The target is the Mos1 transposase HTH domain-containing protein from *Rhynchophorus ferrugineus*: MDKKEFRVLIKYCFVKGKNTVQAKTWLDAEFPDTTPGKSTIKYWYAKFTRGDMSTEDGERSGRPKEVFTEKNI
The starting binder is an antibody Fv, numbered sequentially along each chain: VH: EVQLVESGGGVVQPGGSLRLSCAASGFTFKKYDMHWVRQAPGKGLEWVSVINVIINKIYYADSVKGRFSISRDDSKNSLYLQMNSLRTEDTALYYCAKSSRPVDDDGYYDPSAMDVWGQGTTVTVSS VL: QSVLTQPPSASGTPGQRVTISCSGSSSNIGSDYVNWYQQLPGTAPKLLIYSNNKRPSGVPDRFSGSKSGTSASLAISGLQSEDEADYYCAALDDNDNIVFGGGTKLTVL

The predicted pose of the binder on its target:
Amino acid sequence: MDKKEFRVLIKYCFVKGKNTVQAKTWLDAEFPDTTPGKSTIKYWYAKFTRGDMSTEDGERSGRPKEVFTEKNI
Amino acid sequence: EVQLVESGGGVVQPGGSLRLSCAASGFTFKKYDMHWVRQAPGKGLEWVSVINVIINKIYYADSVKGRFSISRDDSKNSLYLQMNSLRTEDTALYYCAKSSRPVDDDGYYDPSAMDVWGQGTTVTVSS
Amino acid sequence: QSVLTQPPSASGTPGQRVTISCSGSSSNIGSDYVNWYQQLPGTAPKLLIYSNNKRPSGVPDRFSGSKSGTSASLAISGLQSEDEADYYCAALDDNDNIVFGGGTKLTVL
């Protein structure tokens, strides 16, 4: 499974209403030893939660627009 | 050249407070997760806290929760650690660390990869 | 005590290959990425390996990382005297905390 294909599967899990734990569990069962780490799944879920449903990495680096900082303290 | 310079360390009594600062330069500060990591004399590394700008959350090690507060000022390229209710076991060299870029060429996000570290600032908590 | 377990020491002679193990659990190494840090005496840690097996720019290819199940390994081939340092593995856990191994002091004989 190529990395871009995993992003589409992560998006599928998100759209189906799986949380990140459920997504990791399902993907690990389907693709033993090749599923991305839970941190990568959380990264894509955070992006999708913001309404950015693209799975493209832009210039192949995955440079999202400025990531929200809740506040400077 | 990417640089991180910590300051604000010192000697305090138990129950005291200190505020550490980390001045950053050479990169777009606001785009990167920033960490505090400490090392007690003669001991190993212990992660303290992160401001995760990618996931938009702040996390603390259990040992410091409720006593330490991490913050950043993106206009000053500065990271801070407010340390309250200090204990002798908080005695350590405190490092500021910058995460690597958020997503690598393989599409992996690894928030635990810290590619630039400062020199550290020493905190001593003793009676 | 450390969530990730490393041998406290390792040794080798110049030119040899040395491995340093790191044992964790399904909640850290088993479900996320492993990093390795080198700490030379009196200096800050340096990122040596990230994302299980990738080298940052400037790290020689004689350093390599691997991961299997809940364990990881750092290999140093062609051992040199400047490799004498403390080595730490690290991973993210289920609470989004970074956990370090206890460190391995590598001595070059």
All structures and binding effects described here are computed by a model, not measured in the laboratory.

The first round makes four mutations to the starting design: heavy-chain I54Q and N56K in CDR-H2, heavy-chain Y109W in CDR-H3, and light-chain Y33P in CDR-L1. Together they are predicted to impair binding, so the starting design stands. In that design, I54 packs against target Y43, Y109 packs against S39 and Y43, and the side chain of light-chain Y33 hydrogen-bonds to T40 and to the backbone of G37. The variant has no reliably predicted placement, so its new contacts cannot be read. One likely cost is at position 33, since proline has no hydroxyl with which to replace tyrosine's hydrogen bonds.

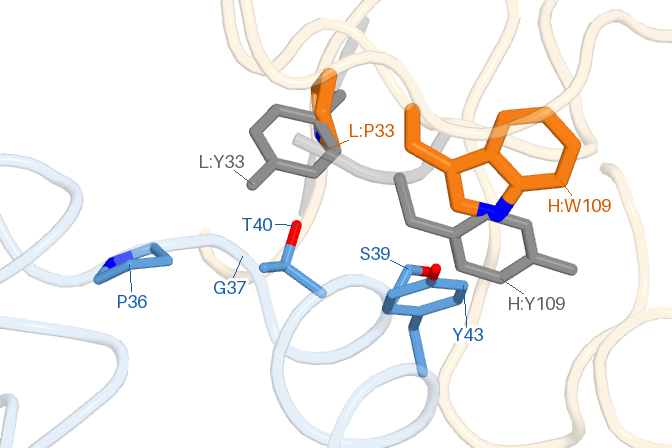
Heavy-chain Y109W and light-chain Y33P, with the old side chains in gray, the new ones in orange and target residues P36, G37, S39, T40 and Y43 in blue. Throughout, dashed lines are the polar contacts of just the one model drawn; the text goes by what most predictions agree on, which may be fewer bonds.

The second round pairs heavy-chain V103K in CDR-H3 with light-chain L92R in CDR-L3. The pair is predicted to bind worse than the best design so far, which remains the starting design. V103 packs against target Y43, whereas K103 has no steady contact. R92 gains a hydrogen bond to S39 but comes close to K42, and the shifted binder loses light-chain hydrogen bonds from S27 and S31 to K38. Repulsion between the positive charges of R92 and K42 may contribute, though the two mutations are not separated.

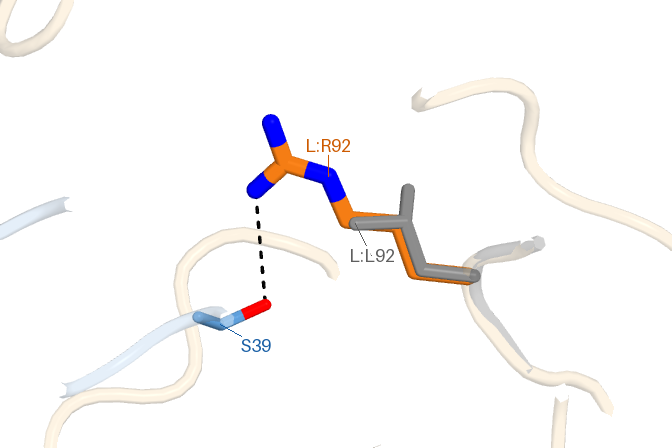
Light-chain L92R, shown with target residue S39.

The third round joins two CDR-H3 mutations, heavy-chain R101T and P111Q. Predicted binding is about the same, and the starting design is kept. Residue 101 has no steady target contact before or after. P111 packs against target S39, while Q111 only grazes S39 and K42. The binder shifts slightly in the model, and heavy-chain Y108 now packs against P36, which may offset the contact weakened at position 111.

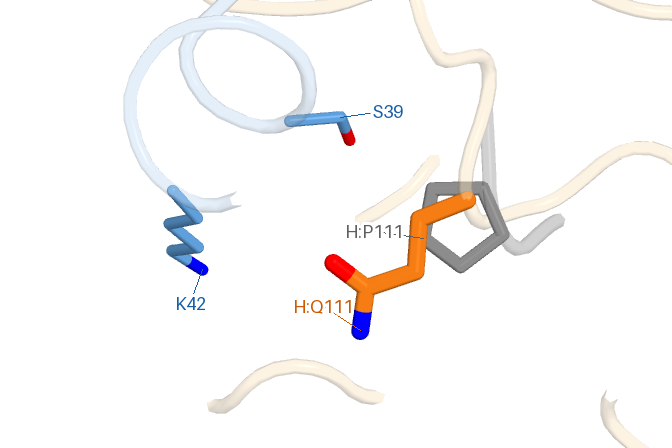
Heavy-chain P111Q, shown with target residues S39 and K42.

The fourth round brings V103K and L92R back, now with heavy-chain Y32H in CDR-H1 and light-chain I98T in CDR-L3. This set of four is computed to be highly favorable and becomes the best design so far. K103 gives up valine's packing on target Y43 and lies lightly against D57, a residue of opposite charge. R92 touches K38 and S39 lightly, much as leucine did. The binder also settles differently: the backbones of heavy-chain D106 and G107 gain hydrogen bonds to R7 and W44, while that of I54 loses its bond to R50. The new backbone bonds may help, but H32 and T98 have no steady target contact, and the contacts do not show why adding them accompanies so large a change from the second round.

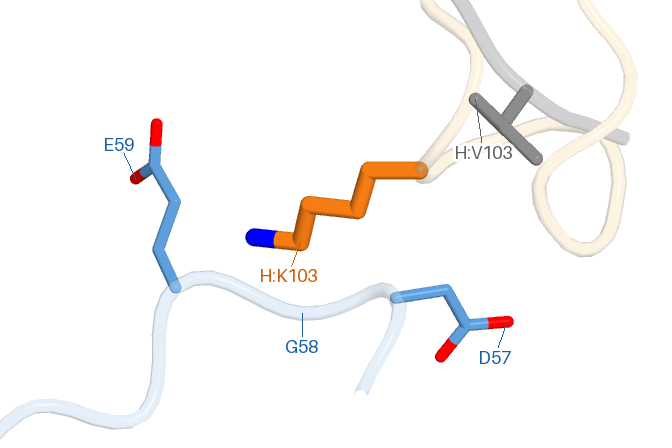
Heavy-chain V103K, shown with target residues D57, G58 and E59.

The fifth round starts from that design and makes four mutations: heavy-chain R101F and P102T in CDR-H3, light-chain S27G in CDR-L1 and light-chain D96T in CDR-L3. The combination is predicted to bind far more weakly and is set aside. G27 keeps the backbone hydrogen bond to target K38, and residue 101 again has no steady contact. P102, however, loses its packing on Y43, and D96 loses its salt bridge with K42. Threonine is uncharged and cannot replace that salt bridge, which probably accounts for part of the loss.

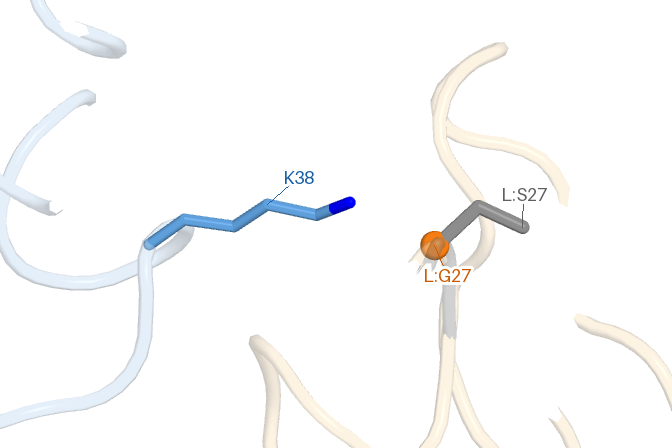
Light-chain S27G, shown with target residue K38.

The sixth round tests one mutation, light-chain R92K in CDR-L3. Although it keeps the positive charge, it is predicted to diminish binding greatly, and R92 is retained. Arginine lies lightly against target K38 and S39; lysine reaches only S39. Elsewhere, heavy-chain P102 no longer packs on Y43, and D106 loses both its packing on K3 and its salt bridge with it. Those losses may matter, but the contacts do not show how a change at position 92 brings them about.

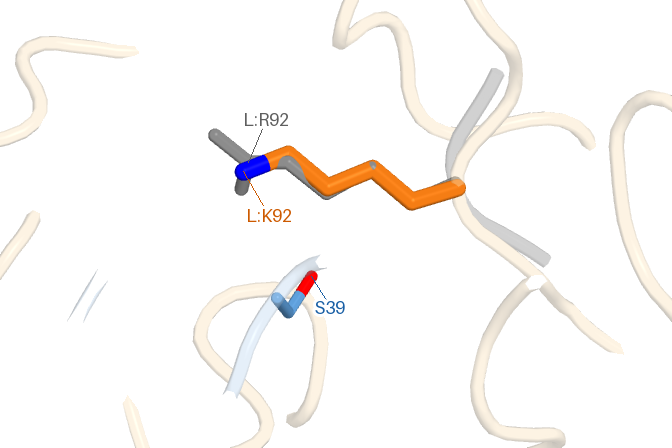
Light-chain R92K, shown with target residue S39.

The seventh round combines heavy-chain G107P and Y109W, both in CDR-H3. It is computed to be strongly unfavorable, and the best design so far is unchanged. P107 packs against target K3, F6 and P36 but loses glycine's backbone hydrogen bond to W44. W109 keeps its backbone bond to T40 and its packing on Y43, but not its packing on S39. Nearby, D106 loses its salt bridge with K3 and its backbone bond to R7. The added apolar contact probably does not make up for so many lost polar ones; which mutation is responsible remains open.

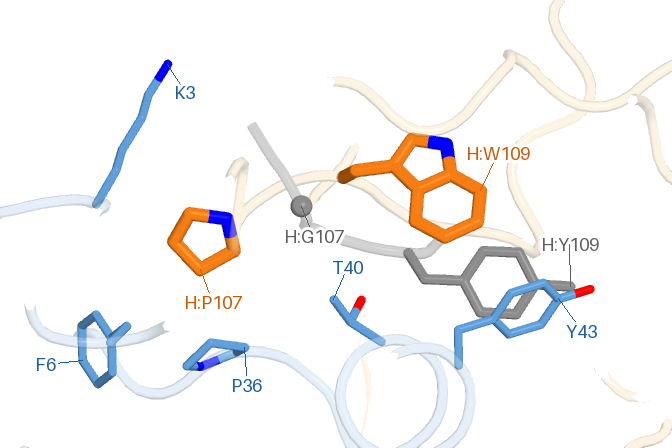
Heavy-chain G107P and Y109W, shown with target residues K3, F6, P36, T40 and Y43.

The eighth round changes two more CDR-H3 residues, heavy-chain K103W and D106Q. The pair is predicted to bind more weakly and is not carried forward. W103 makes only light contact with target Y43 and R60. D106 packs against K3, forms a salt bridge with it and hydrogen-bonds through its backbone to R7; Q106 merely brushes both residues. Glutamine has no charge to pair with K3, a plausible part of the deficit alongside the lost packing and backbone bond.

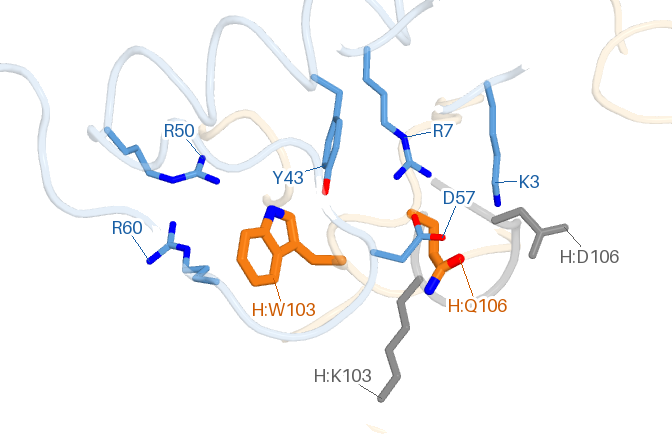
Heavy-chain D106Q and K103W, shown with target residues K3, R7, Y43, R50, D57 and R60.

The ninth round makes a single CDR-H3 mutation, heavy-chain S100R. It is predicted to improve binding and is carried forward in the new best design so far. Neither the serine nor the arginine has a steady target contact, so the contacts do not explain the gain.

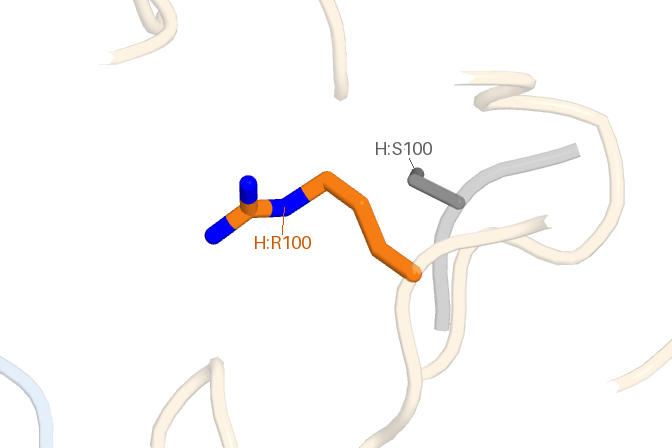
Heavy-chain S100R, with no target residue close enough to be drawn.

The tenth round replaces one acidic residue in CDR-L3 with light-chain D94N. Binding is predicted to be about the same, and D94 is kept. D94 forms a salt bridge with target K38, whereas uncharged N94 touches it only lightly. Light-chain D32 now forms a salt bridge with K38 instead, although S27 and S31 each lose a hydrogen bond to that lysine. The replacement salt bridge may explain why so little changes overall.

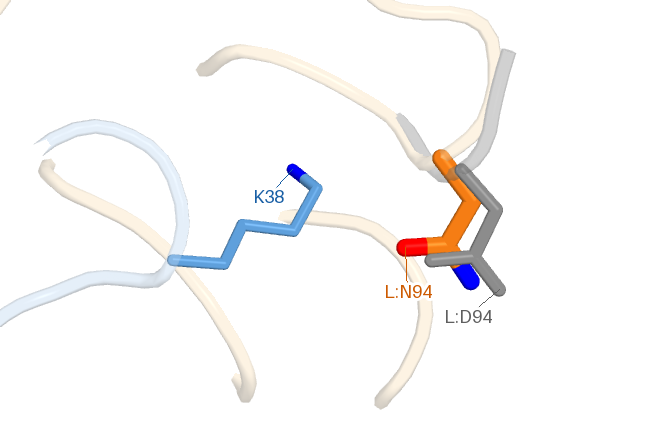
Light-chain D94N, shown with target residue K38.

The eleventh round returns to CDR-H3 with heavy-chain D106W alone. The mutation is predicted to bind neither clearly better nor clearly worse, and D106 stays. W106 loses the salt bridge with target K3 but still packs against it and keeps the backbone hydrogen bond to R7. Those surviving contacts may largely compensate for the missing charge.

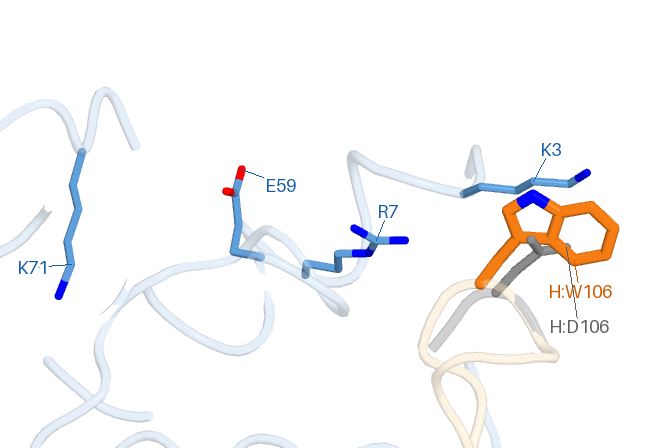
Heavy-chain D106W, shown with target residues K3, R7, E59 and K71.

The twelfth round makes two CDR-H3 mutations, heavy-chain S99G and R101N. The pair is predicted to boost binding, and both are carried into the best design so far. Neither position has a steady target contact before or after, so the contacts give no reason for the gain, nor can it be divided between the two.

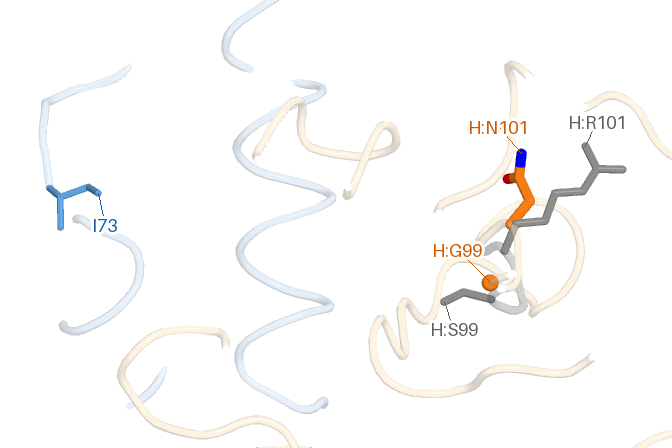
Heavy-chain R101N and S99G, shown with target residue I73.

The thirteenth round exchanges one aromatic residue for another with heavy-chain Y108W in CDR-H3. It is predicted to bind worse, so Y108 remains. Both side chains pack against target K3, F6 and P36, and the listed contacts do not account for the difference. Tryptophan's greater bulk may fit less comfortably there.

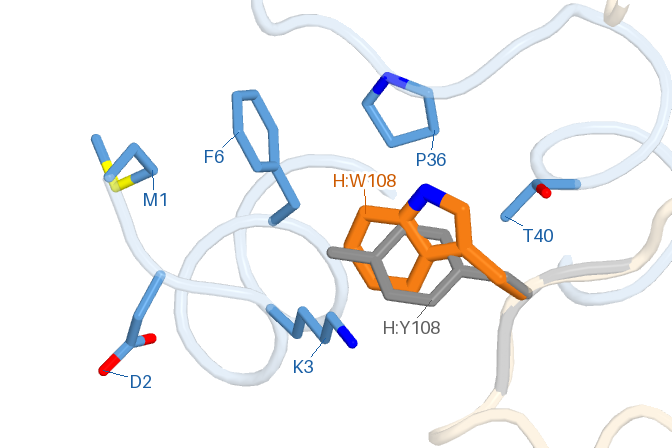
Heavy-chain Y108W, shown with target residues M1, D2, K3, F6, P36 and T40.

The fourteenth round combines heavy-chain D106T and Y109N in CDR-H3 with light-chain S27R and Y33N in CDR-L1. The set is predicted to impair binding severely and is rejected. T106 loses the salt bridge with target K3 and the backbone bond to R7. N109 packs against Y43 and W44 and hydrogen-bonds to D57, but gives up S39 and T40. R27 loses the backbone bond to K38, and N33 only skims G37, without tyrosine's hydrogen bonds. Asparagine's smaller side chain may be unable to fill tyrosine's place at position 33, though all four mutations share the result.

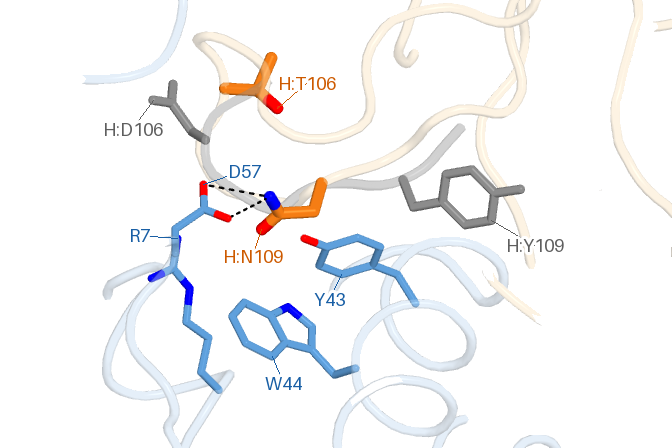
Heavy-chain Y109N and D106T, shown with target residues R7, Y43, W44 and D57.

The fifteenth round joins heavy-chain P102I, K103A and Y108A in CDR-H3 with light-chain Y33N in CDR-L1. It is predicted to bind far more weakly, leaving the best design so far unchanged. Before the change, P102 packs on target Y43, Y108 packs on K3, F6 and P36, and Y33 contacts G37 and T40. The model gives no dependable placement for the variant, so its contacts cannot be compared. Alanine's loss of the aromatic ring at position 108 is one likely contributor.

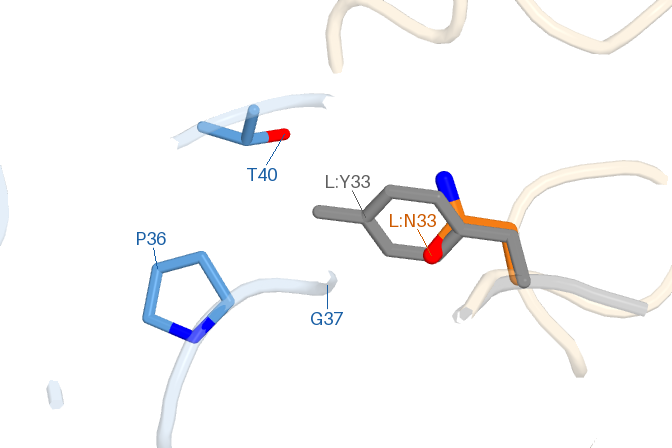
Light-chain Y33N, shown with target residues P36, G37 and T40.

The overall best is therefore the design from the twelfth round, predicted to bind far more tightly than the start. It carries heavy-chain Y32H, S99G, S100R, R101N and V103K and light-chain L92R and I98T: VH: EVQLVESGGGVVQPGGSLRLSCAASGFTFKKHDMHWVRQAPGKGLEWVSVINVIINKIYYADSVKGRFSISRDDSKNSLYLQMNSLRTEDTALYYCAKGRNPKDDDGYYDPSAMDVWGQGTTVTVSS VL: QSVLTQPPSASGTPGQRVTISCSGSSSNIGSDYVNWYQQLPGTAPKLLIYSNNKRPSGVPDRFSGSKSGTSASLAISGLQSEDEADYYCAARDDNDNTVFGGGTKLTVL

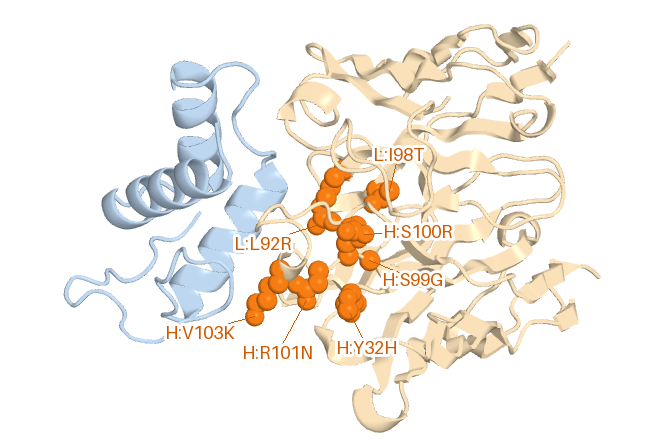
The whole final complex, with the target in pale blue, the binder in pale orange and the side chains that differ from the start as orange spheres.

For this target, the predictions favor a binder that meets K3, F6 and P36 with heavy-chain Y108, and S39, T40 and Y43 with heavy-chain Y109. Tryptophan alone is unfavorable at 108; at 109, tryptophan and asparagine appear only in losing combinations. Position 106 suits aspartate, which pairs with K3, but tolerates tryptophan, which keeps the packing and the backbone bond to R7. Glutamine and threonine lose most of these contacts, again in mixed sets. Keeping G107 and P102 is the cautious choice, because their replacements also occur only in losing combinations.

On the light chain, Y33 supplies an aromatic side chain with a hydroxyl for G37 and T40, and neither proline nor asparagine appears in a successful set. Acidic residues suit the lysines: D96 faces K42, while D94 can become asparagine when D32 takes over K38. Arginine is clearly preferred to lysine at position 92, but its advantage over leucine is not isolated. The gains at heavy-chain positions 99 to 101 come without steady target contacts, so they support those particular residues rather than a general rule. What the predictions advise against is giving up several of the central tyrosine, acidic and backbone contacts at once.